The target is a Spo0B domain-containing protein from Tepidibacter.

Target sequence: MKKINDSDLEYWNLIEDLLKQQRHDYLNEIQIIFGYIKLNKIDEAVEYINKIRNEASVSSKLSNLSCIELYLMLEKKLKKCRKEGVNIDFNIYTNAKRENFKDRQVSKSLIYMEKALDKIFSYMNNNNEFEEYIIYIEETSEYFILKVALEYLKDIESIKKELDSDLVEVIIEEDHLIYEIELE

Starting nanobody, numbered sequentially along its chain like the target: QVQLQESGGGLVQAGESLRLSCAASGGTFSTYDMGWFRQAPGKEREFVASIRSSGTKYYAMDFVKGRFTISRDNSKNTLYLQMNSLKPEDTAVYYCAAVLSSERVYRARNYDYWGQGTQVTVSS

In silico complex, binder last:
């Protein structure tokens, strides 16, 4: 019995949609730069180019992740935060390879990772006190780590309530909050 | 092979303080990552605090925010847990644990050596 959906076609359609969106984004960015130059607003054009370069650098760090679902989730969350004016960077460490995730169920772990990220990003969006937020991500074949400075967060008690699960430990390491999320 | 013995437990009133000690013997204490775990009746053993051989400290967020402090004295081969502002929910058997090296010092299953435990009872 086949439990797998029509995943190959669905996957290729997703890739095609992402490529179309990427092409449209590049064209839009070029039009904005051209507009500034045409209006003789060179400082604004340079600033916009630097913003694009920084965003590309951050996305490049995310592409180092071996779990593609985690990578895509983070890209989606990052894009949302950028729309709200929050400047986020990542520090990525991986001790896993793509084959470690090939036949592995990670959907529960990804749900908890998403809940932790949503809570952290909600705090950052609501308080936006820092010029840049740095989020640490560690990926292994056995767990994900999400680590942030405690100074970014003002009320962490609600966070622990939402993440109470056998798969999740919420830890204080010196001045950082750690979510350790086991892979199933 | 390290051997661990906890002490300092007892009966106290809510709001009081206790200091737990864990004496280690039979090994090179300074090379071990050390931890405290606790188990209340009818509950699973849970992480309280740990300290690496490097001195890096870890605390469970759920119930020890600012009230508990882990420390170690390598010259005395002793691990400590200072517990302040004790509450009835802190009532449990407290266990000392050790491991030579672990990437995750906050999971009980990663510890190789365990003490027998010391009872802490906090009355209201």

All structures and binding effects described here, however plausible, are computed predictions rather than measurements.

## Candidate 1: positions 56, 58 and 106

Three binder residues change together: Thr56 to Ile and Tyr58 to Phe in CDR2, and Tyr106 to Leu in CDR3. Thr56 rests against the target's Glu173 and Glu174, Tyr58 against its Ile171 and Glu173, and Tyr106 against its Ile171 and Glu180. Tyr58 also hydrogen-bonds to Glu173.

Predicted consequence of the three changes: greatly weakened binding. The binder cannot be placed reliably. Losing three hydroxyls beside acidic residues may be costly, but no single change can be blamed. The starting design remains the parent, the best design so far.

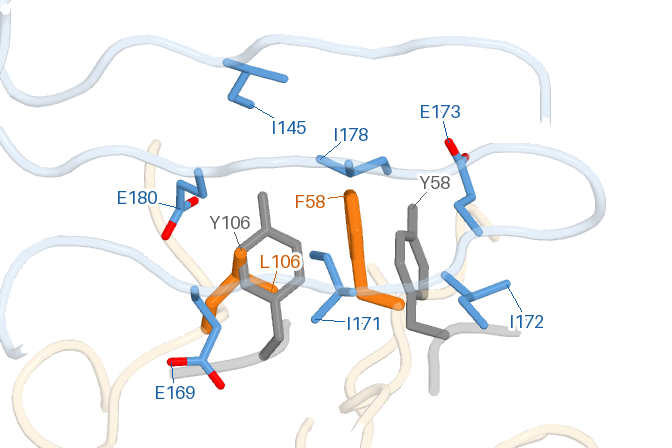
Tyr58 to Phe and Tyr106 to Leu near target Ile171, Glu173 and Glu180, with old side chains gray, new ones orange and target residues blue. Only one of the repeated predictions is pictured each time, with dashes for its possible hydrogen bonds; the discussion ignores those that don't recur across predictions.

## Candidate 2: position 57

Lys57 to Arg alters a CDR2 residue whose backbone hydrogen-bonds to Glu174, in a target loop.

The variant's modelled grip is no tighter or looser than before. Arginine keeps the backbone bonds and adds a salt bridge to Glu174, apparently gaining little over an already positive lysine. The parent stands.

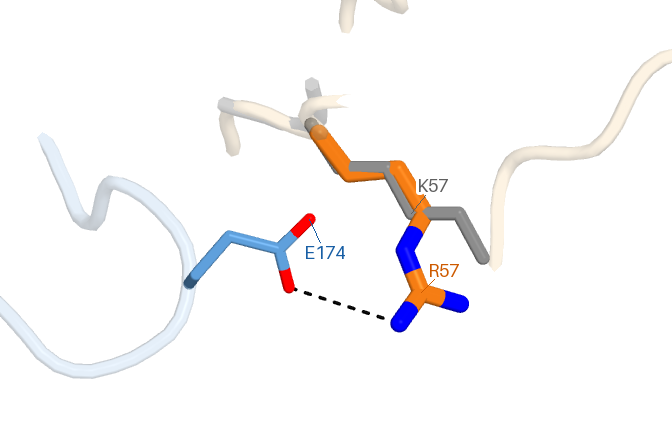
Lys57 to Arg beside target Glu174.

## Candidate 3: position 106

Tyr106 to Val replaces the CDR3 ring that lies on target Ile171 and Glu180.

Following this change, the complex is predicted to show impaired binding. No dependable binding arrangement emerges. Valine is hydrophobic but short, and probably cannot cover the strand surface that tyrosine spans. Tyr106 stays.

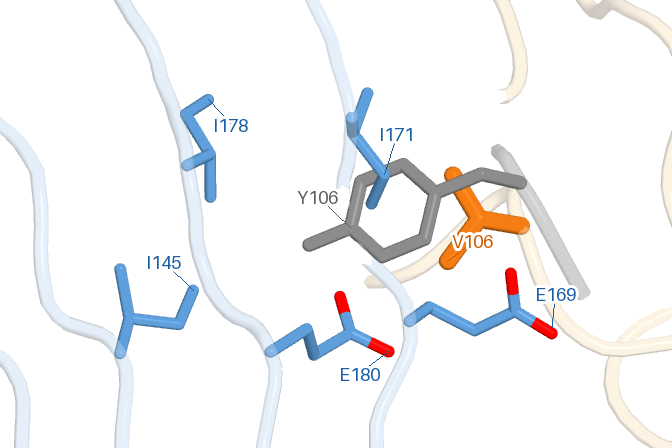
Tyr106 to Val near target Ile145, Ile171, Ile178 and Glu180.

## Candidate 4: position 104

Arg104 to Lys alters a CDR3 side chain that leans on target Tyr143 and Glu180 and forms salt bridges with Glu180 and Glu182.

Computed consequence: weakened binding. The binder's position becomes uncertain. Since the charge is conserved, the likely loss is arginine's flat guanidinium group, which can lie against a ring while engaging several carboxylates. The change is dropped.

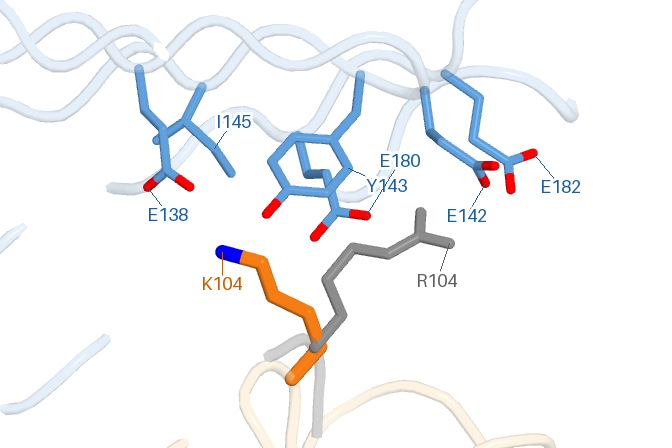
Arg104 to Lys near target Tyr143, Glu180 and Glu182.

## Candidate 5: position 59

Tyr59 to Thr removes a CDR2 ring from a residue that meets target Ile172 through a hydrogen bond between backbones.

The variant's predicted grip matches the parent's. The bond survives, although binder Asp62 loses touch with target Lys160. A main-chain interaction needs no particular side chain, which probably explains the tolerance. The parent is retained.

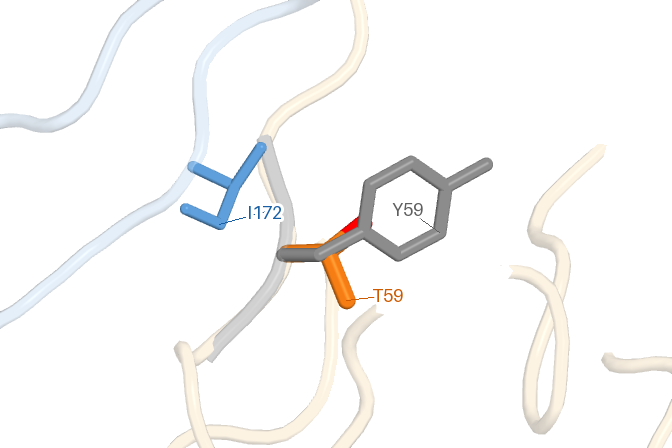
Tyr59 to Thr beside target Ile172.

## Candidate 6: position 59

Tyr59 to Ser puts a still smaller side chain at the backbone link to target Ile172.

Following this change, the modelled complex shows essentially unchanged binding. Serine makes the same bond, further suggesting that the ring contributes little. Tyr59 stays.

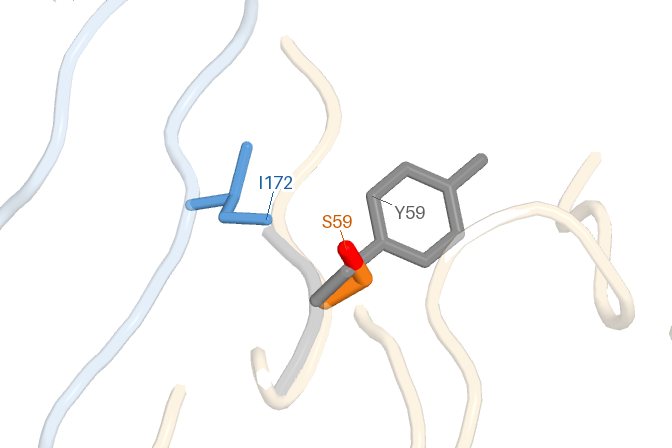
Tyr59 to Ser beside target Ile172.

## Candidate 7: positions 106, 107 and 109

CDR3 receives Tyr106 to Ile, Arg107 to Tyr and Arg109 to Tyr. In the parent, Tyr106 covers target Ile171 and Glu180, Arg107 forms salt bridges with target Glu169, Glu180 and Glu182, and Arg109 pairs with Glu182.

Predicted consequence: severely weakened binding. No trustworthy complex is obtained. Removing two positive charges from an acidic patch while shrinking residue 106 is a plausible cause, though the effects cannot be separated. None is kept.

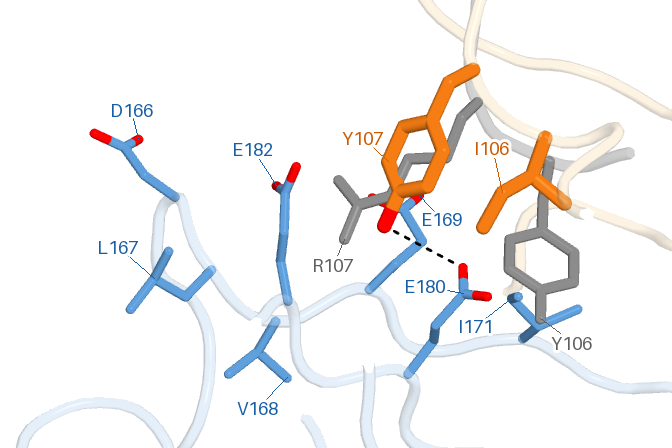
Arg107 to Tyr and Tyr106 to Ile near target Glu169, Ile171, Glu180 and Glu182.

## Candidate 8: position 103

Glu103 to Arg reverses the charge of a CDR3 residue that hydrogen-bonds to target Tyr143.

The variant's grip is predicted to be tighter than before. Arg103 gives up that bond, settles against target Tyr93 and forms a salt bridge with target Glu138, both on strands. The gain probably comes from these contacts and from removing a negative charge near an acidic surface. This candidate becomes the parent.

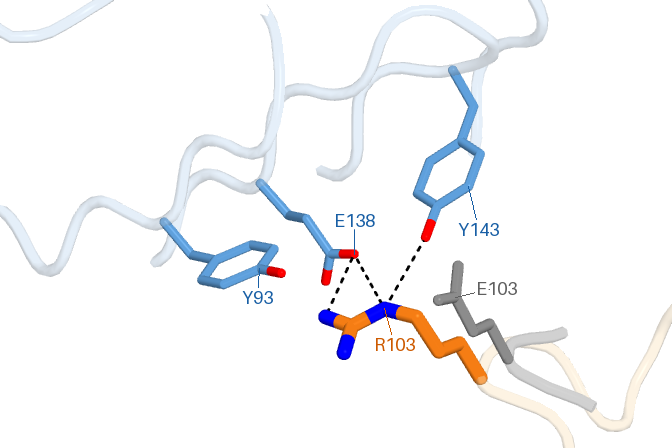
Glu103 to Arg among target Tyr93, Glu138 and Tyr143.

## Candidate 9: position 107

Arg107 to Lys alters the CDR3 residue that bridges target Glu169, Glu180 and Glu182 and presses against Glu169 and Glu182.

Following this change, the complex shows improved binding in the prediction. Lysine retains all three salt bridges without the close packing. Its smaller tip may fit more comfortably, but the contacts alone do not explain the gain. Lys107 joins Arg103 in the new parent.

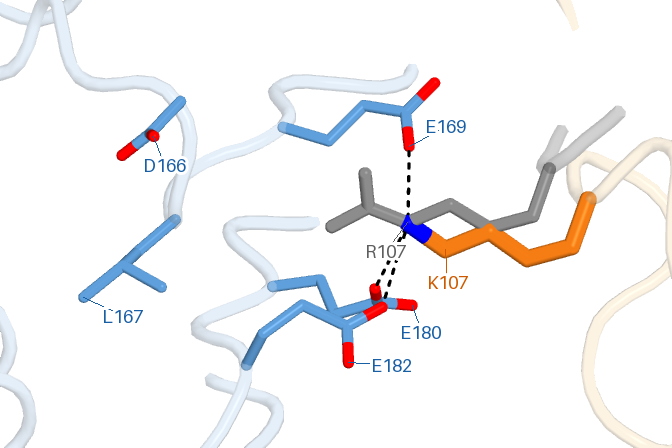
Arg107 to Lys among target Glu169, Glu180 and Glu182.

## Candidate 10: position 59

Tyr59 to Phe removes only the hydroxyl from the residue whose backbone pairs with target Ile172.

Expected consequence: preserved binding. The backbone bond persists, and the hydroxyl appears dispensable. The parent keeps tyrosine.

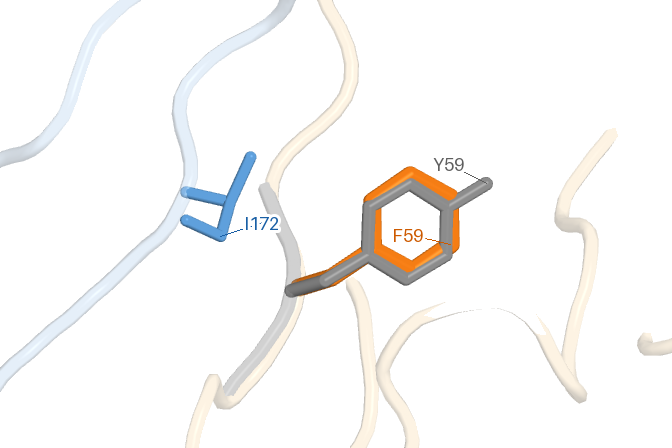
Tyr59 to Phe beside target Ile172.

## Candidate 11: position 104

Arg104 to Lys is now made in the parent carrying Arg103 and Lys107. Here Arg104 lies against target Tyr143 and Glu180, and its salt bridges reach Glu142 as well as Glu180 and Glu182.

The variant's computed grip is much looser than before. Its placement is again unreliable. With three carboxylates to engage, arginine's broad hydrogen-bonding group may matter even more. Arg104 stays.

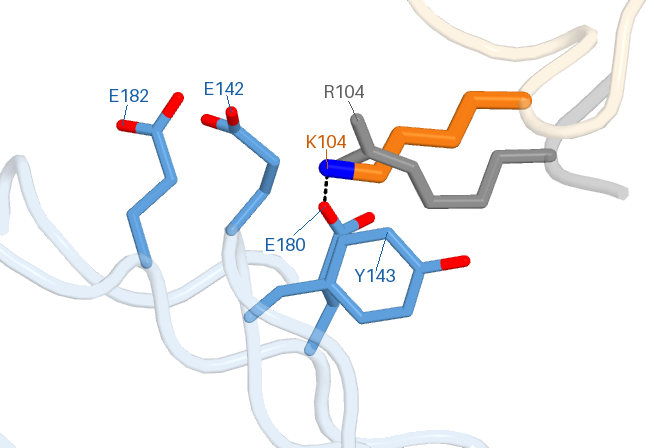
Arg104 to Lys near target Glu142, Tyr143, Glu180 and Glu182.

## Candidate 12: position 57

Lys57 to Leu puts a neutral, hydrophobic side chain on the CDR2 residue whose backbone binds target Glu174.

Following this change, the complex is predicted to show sharply impaired binding. The backbone bonds remain, so the direct contacts do not account for the loss. Since arginine is tolerated here, positive charge near the acidic loop may be what counts. The parent keeps Lys57.

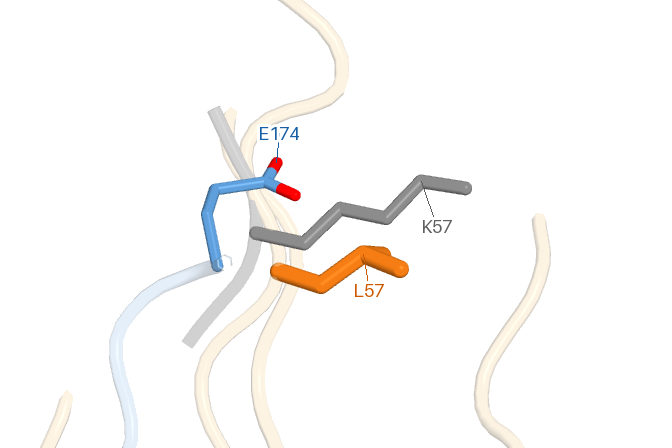
Lys57 to Leu beside target Glu174.

## Candidate 13: positions 59, 106 and 110

Tyr59 to Phe in CDR2 accompanies Tyr106 to Trp and Asn110 to Leu in CDR3. Tyr59 shares its backbone bond with target Ile172. Tyr106 touches target Ile171 and Glu180, and in this parent also hydrogen-bonds to Glu180. Asn110 has no lasting contact with the target.

Predicted consequence: strengthened binding. Trp106 keeps tyrosine's contacts and extends to target Ile145, Glu169 and Ile178. Phe59 keeps the backbone bond, Leu110 stays clear of the interface, and binder framework residue Val64 now meets Ile172. A larger ring covering three isoleucines is an attractive explanation, but tryptophan is not tested alone. All three changes enter the parent.

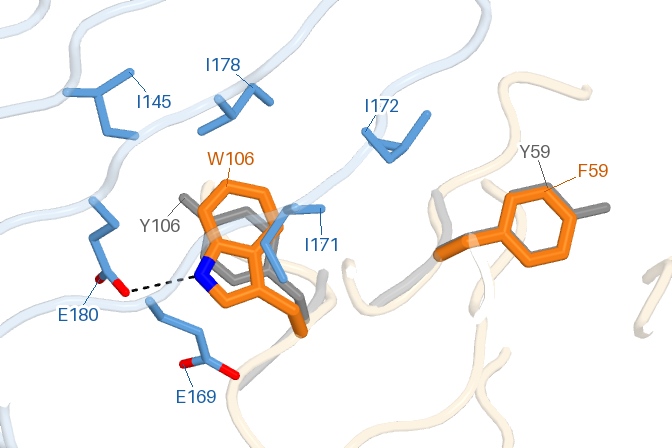
Tyr106 to Trp and Tyr59 to Phe with target Ile145, Ile171, Ile172, Ile178 and Glu180.

## Candidate 14: position 59

Phe59 to Tyr restores the original residue at the backbone link to target Ile172.

The variant's modelled grip is about as tight as before. The bond holds, while binder Val64 loses contact with Ile172. Neither that contact nor Phe59 seems essential to the preceding gain. The parent keeps Phe59.

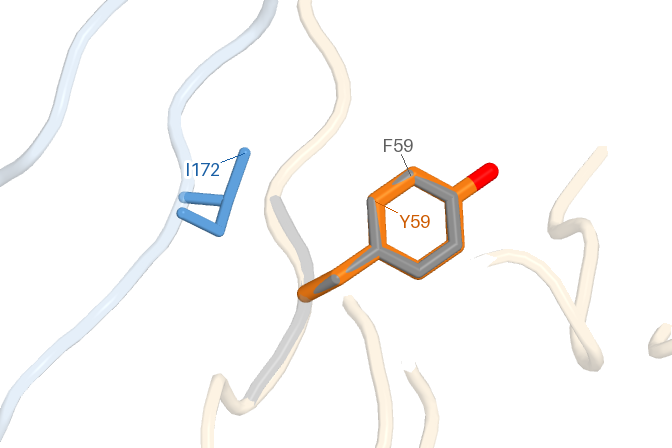
Phe59 to Tyr beside target Ile172.

## Candidate 15: position 107

Lys107 to His replaces the CDR3 amine that forms salt bridges with target Glu169, Glu180 and Glu182.

Following this change, the complex shows little difference in predicted binding. Histidine trades the bridges for packing and a hydrogen bond with Glu180. Elsewhere, binder Asp62 touches target Lys160, while binder Val64 and Trp106 part from target Ile172 and Glu169, respectively. A polar partner for Glu180 may suffice here without a full charge. Lys107 is retained.

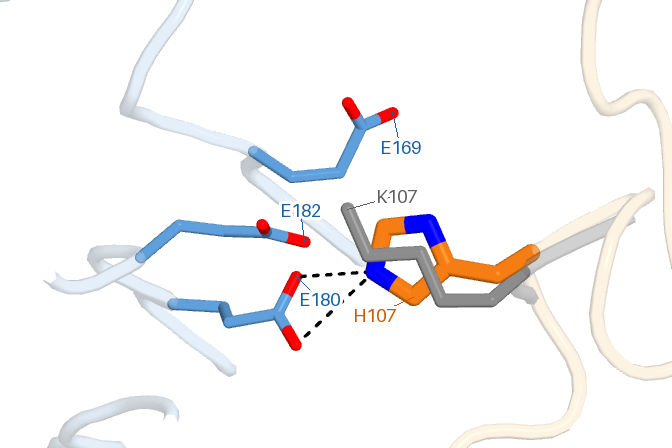
Lys107 to His among target Glu169, Glu180 and Glu182.

## Candidate 16: positions 55, 56 and 58

CDR2 receives Gly55 to Val, Thr56 to Ser and Tyr58 to Arg. Gly55 only grazes target Glu174, Thr56 sits against target Glu173 and Glu174, and Tyr58 lies on target Ile171 and Glu173, hydrogen-bonding to the latter.

Computed consequence: greatly weakened binding. The binder has no well-defined position. Valine may strain the loop, or arginine may poorly replace the ring on Ile171, but the cause is unresolved. Added positive charge evidently does not guarantee a predicted gain. The parent stands.

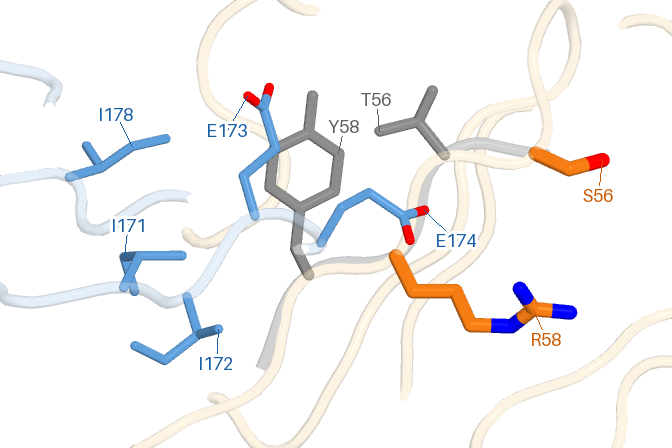
Tyr58 to Arg and Thr56 to Ser, with the variant overlaid on the parent's pose, near target Ile171, Glu173 and Glu174.

## Candidate 17: position 59

Phe59 to Glu introduces an acid where the binder's backbone pairs with target Ile172.

The variant's predicted grip is looser than before. Glu59 keeps the bond and rests against Ile172, which binder Val64 no longer touches, while binder Asp62 meets target Lys160. Because small neutral residues are tolerated here, the likely problem is negative charge near a glutamate-rich strand. The change is not kept.

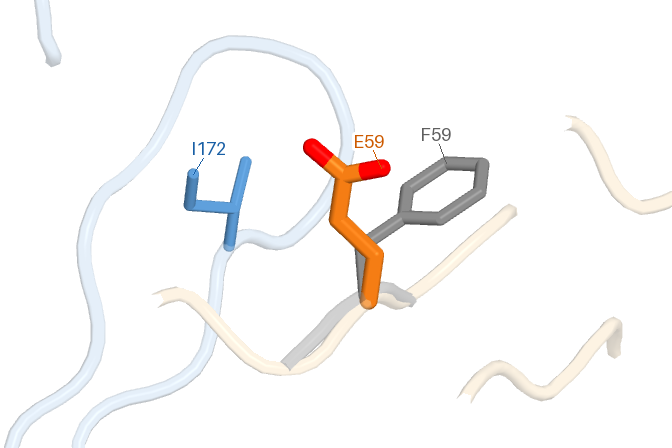
Phe59 to Glu beside target Ile172.

## What the target favors

The best design is candidate 13, which carries Tyr59 to Phe, Glu103 to Arg, Tyr106 to Trp, Arg107 to Lys and Asn110 to Leu. Its interface is modelled with confidence, and its predicted binding is far better than the starting nanobody's.

Final sequence: QVQLQESGGGLVQAGESLRLSCAASGGTFSTYDMGWFRQAPGKEREFVASIRSSGTKYFAMDFVKGRFTISRDNSKNTLYLQMNSLKPEDTAVYYCAAVLSSRRVWKARLYDYWGQGTQVTVSS

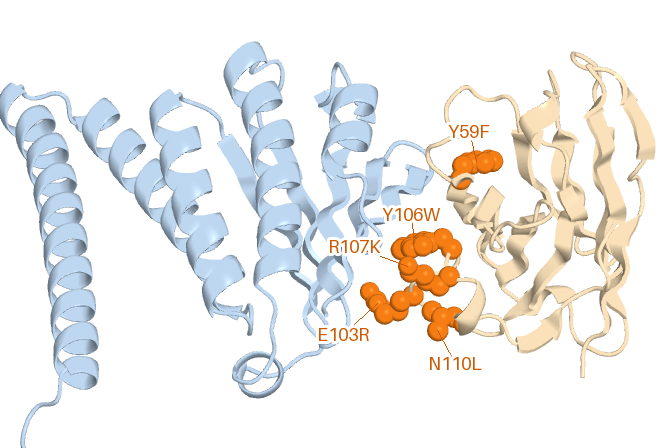
The whole final complex, with the target pale blue, the binder pale orange and side chains that differ from the start shown as orange spheres.

The predictions favor a binder that meets the target's glutamates with positive charge and covers its strand isoleucines with aromatic rings. In CDR3, they favor arginine at 103 for target Tyr93 and Glu138, and specifically arginine at 104 for target Glu142, Tyr143, Glu180 and Glu182. Position 106 suits a large aromatic over target Ile171 and its neighbors. Position 107 prefers lysine to arginine and accepts histidine. Binder Arg109 adds a salt bridge to Glu182, though its value is not isolated.

The binder's backbone at 57, 59 and 61 bonds to target Glu174, Ile172 and Val170, respectively. Position 57 favors lysine or arginine, whereas 59 accepts neutral side chains from serine to tyrosine. Binder Thr56 and Tyr58, replaced only in combinations with poor predictions, are best retained. The framework also contributes, with Phe47 on target Ile171 and Met61 against the helix bearing target Ile156 and Lys160.

The predictions argue against glutamate at 59 or 103, leucine at 57, lysine at 104, a small aliphatic residue at 106, and stripping CDR3 of several charges and its ring at once.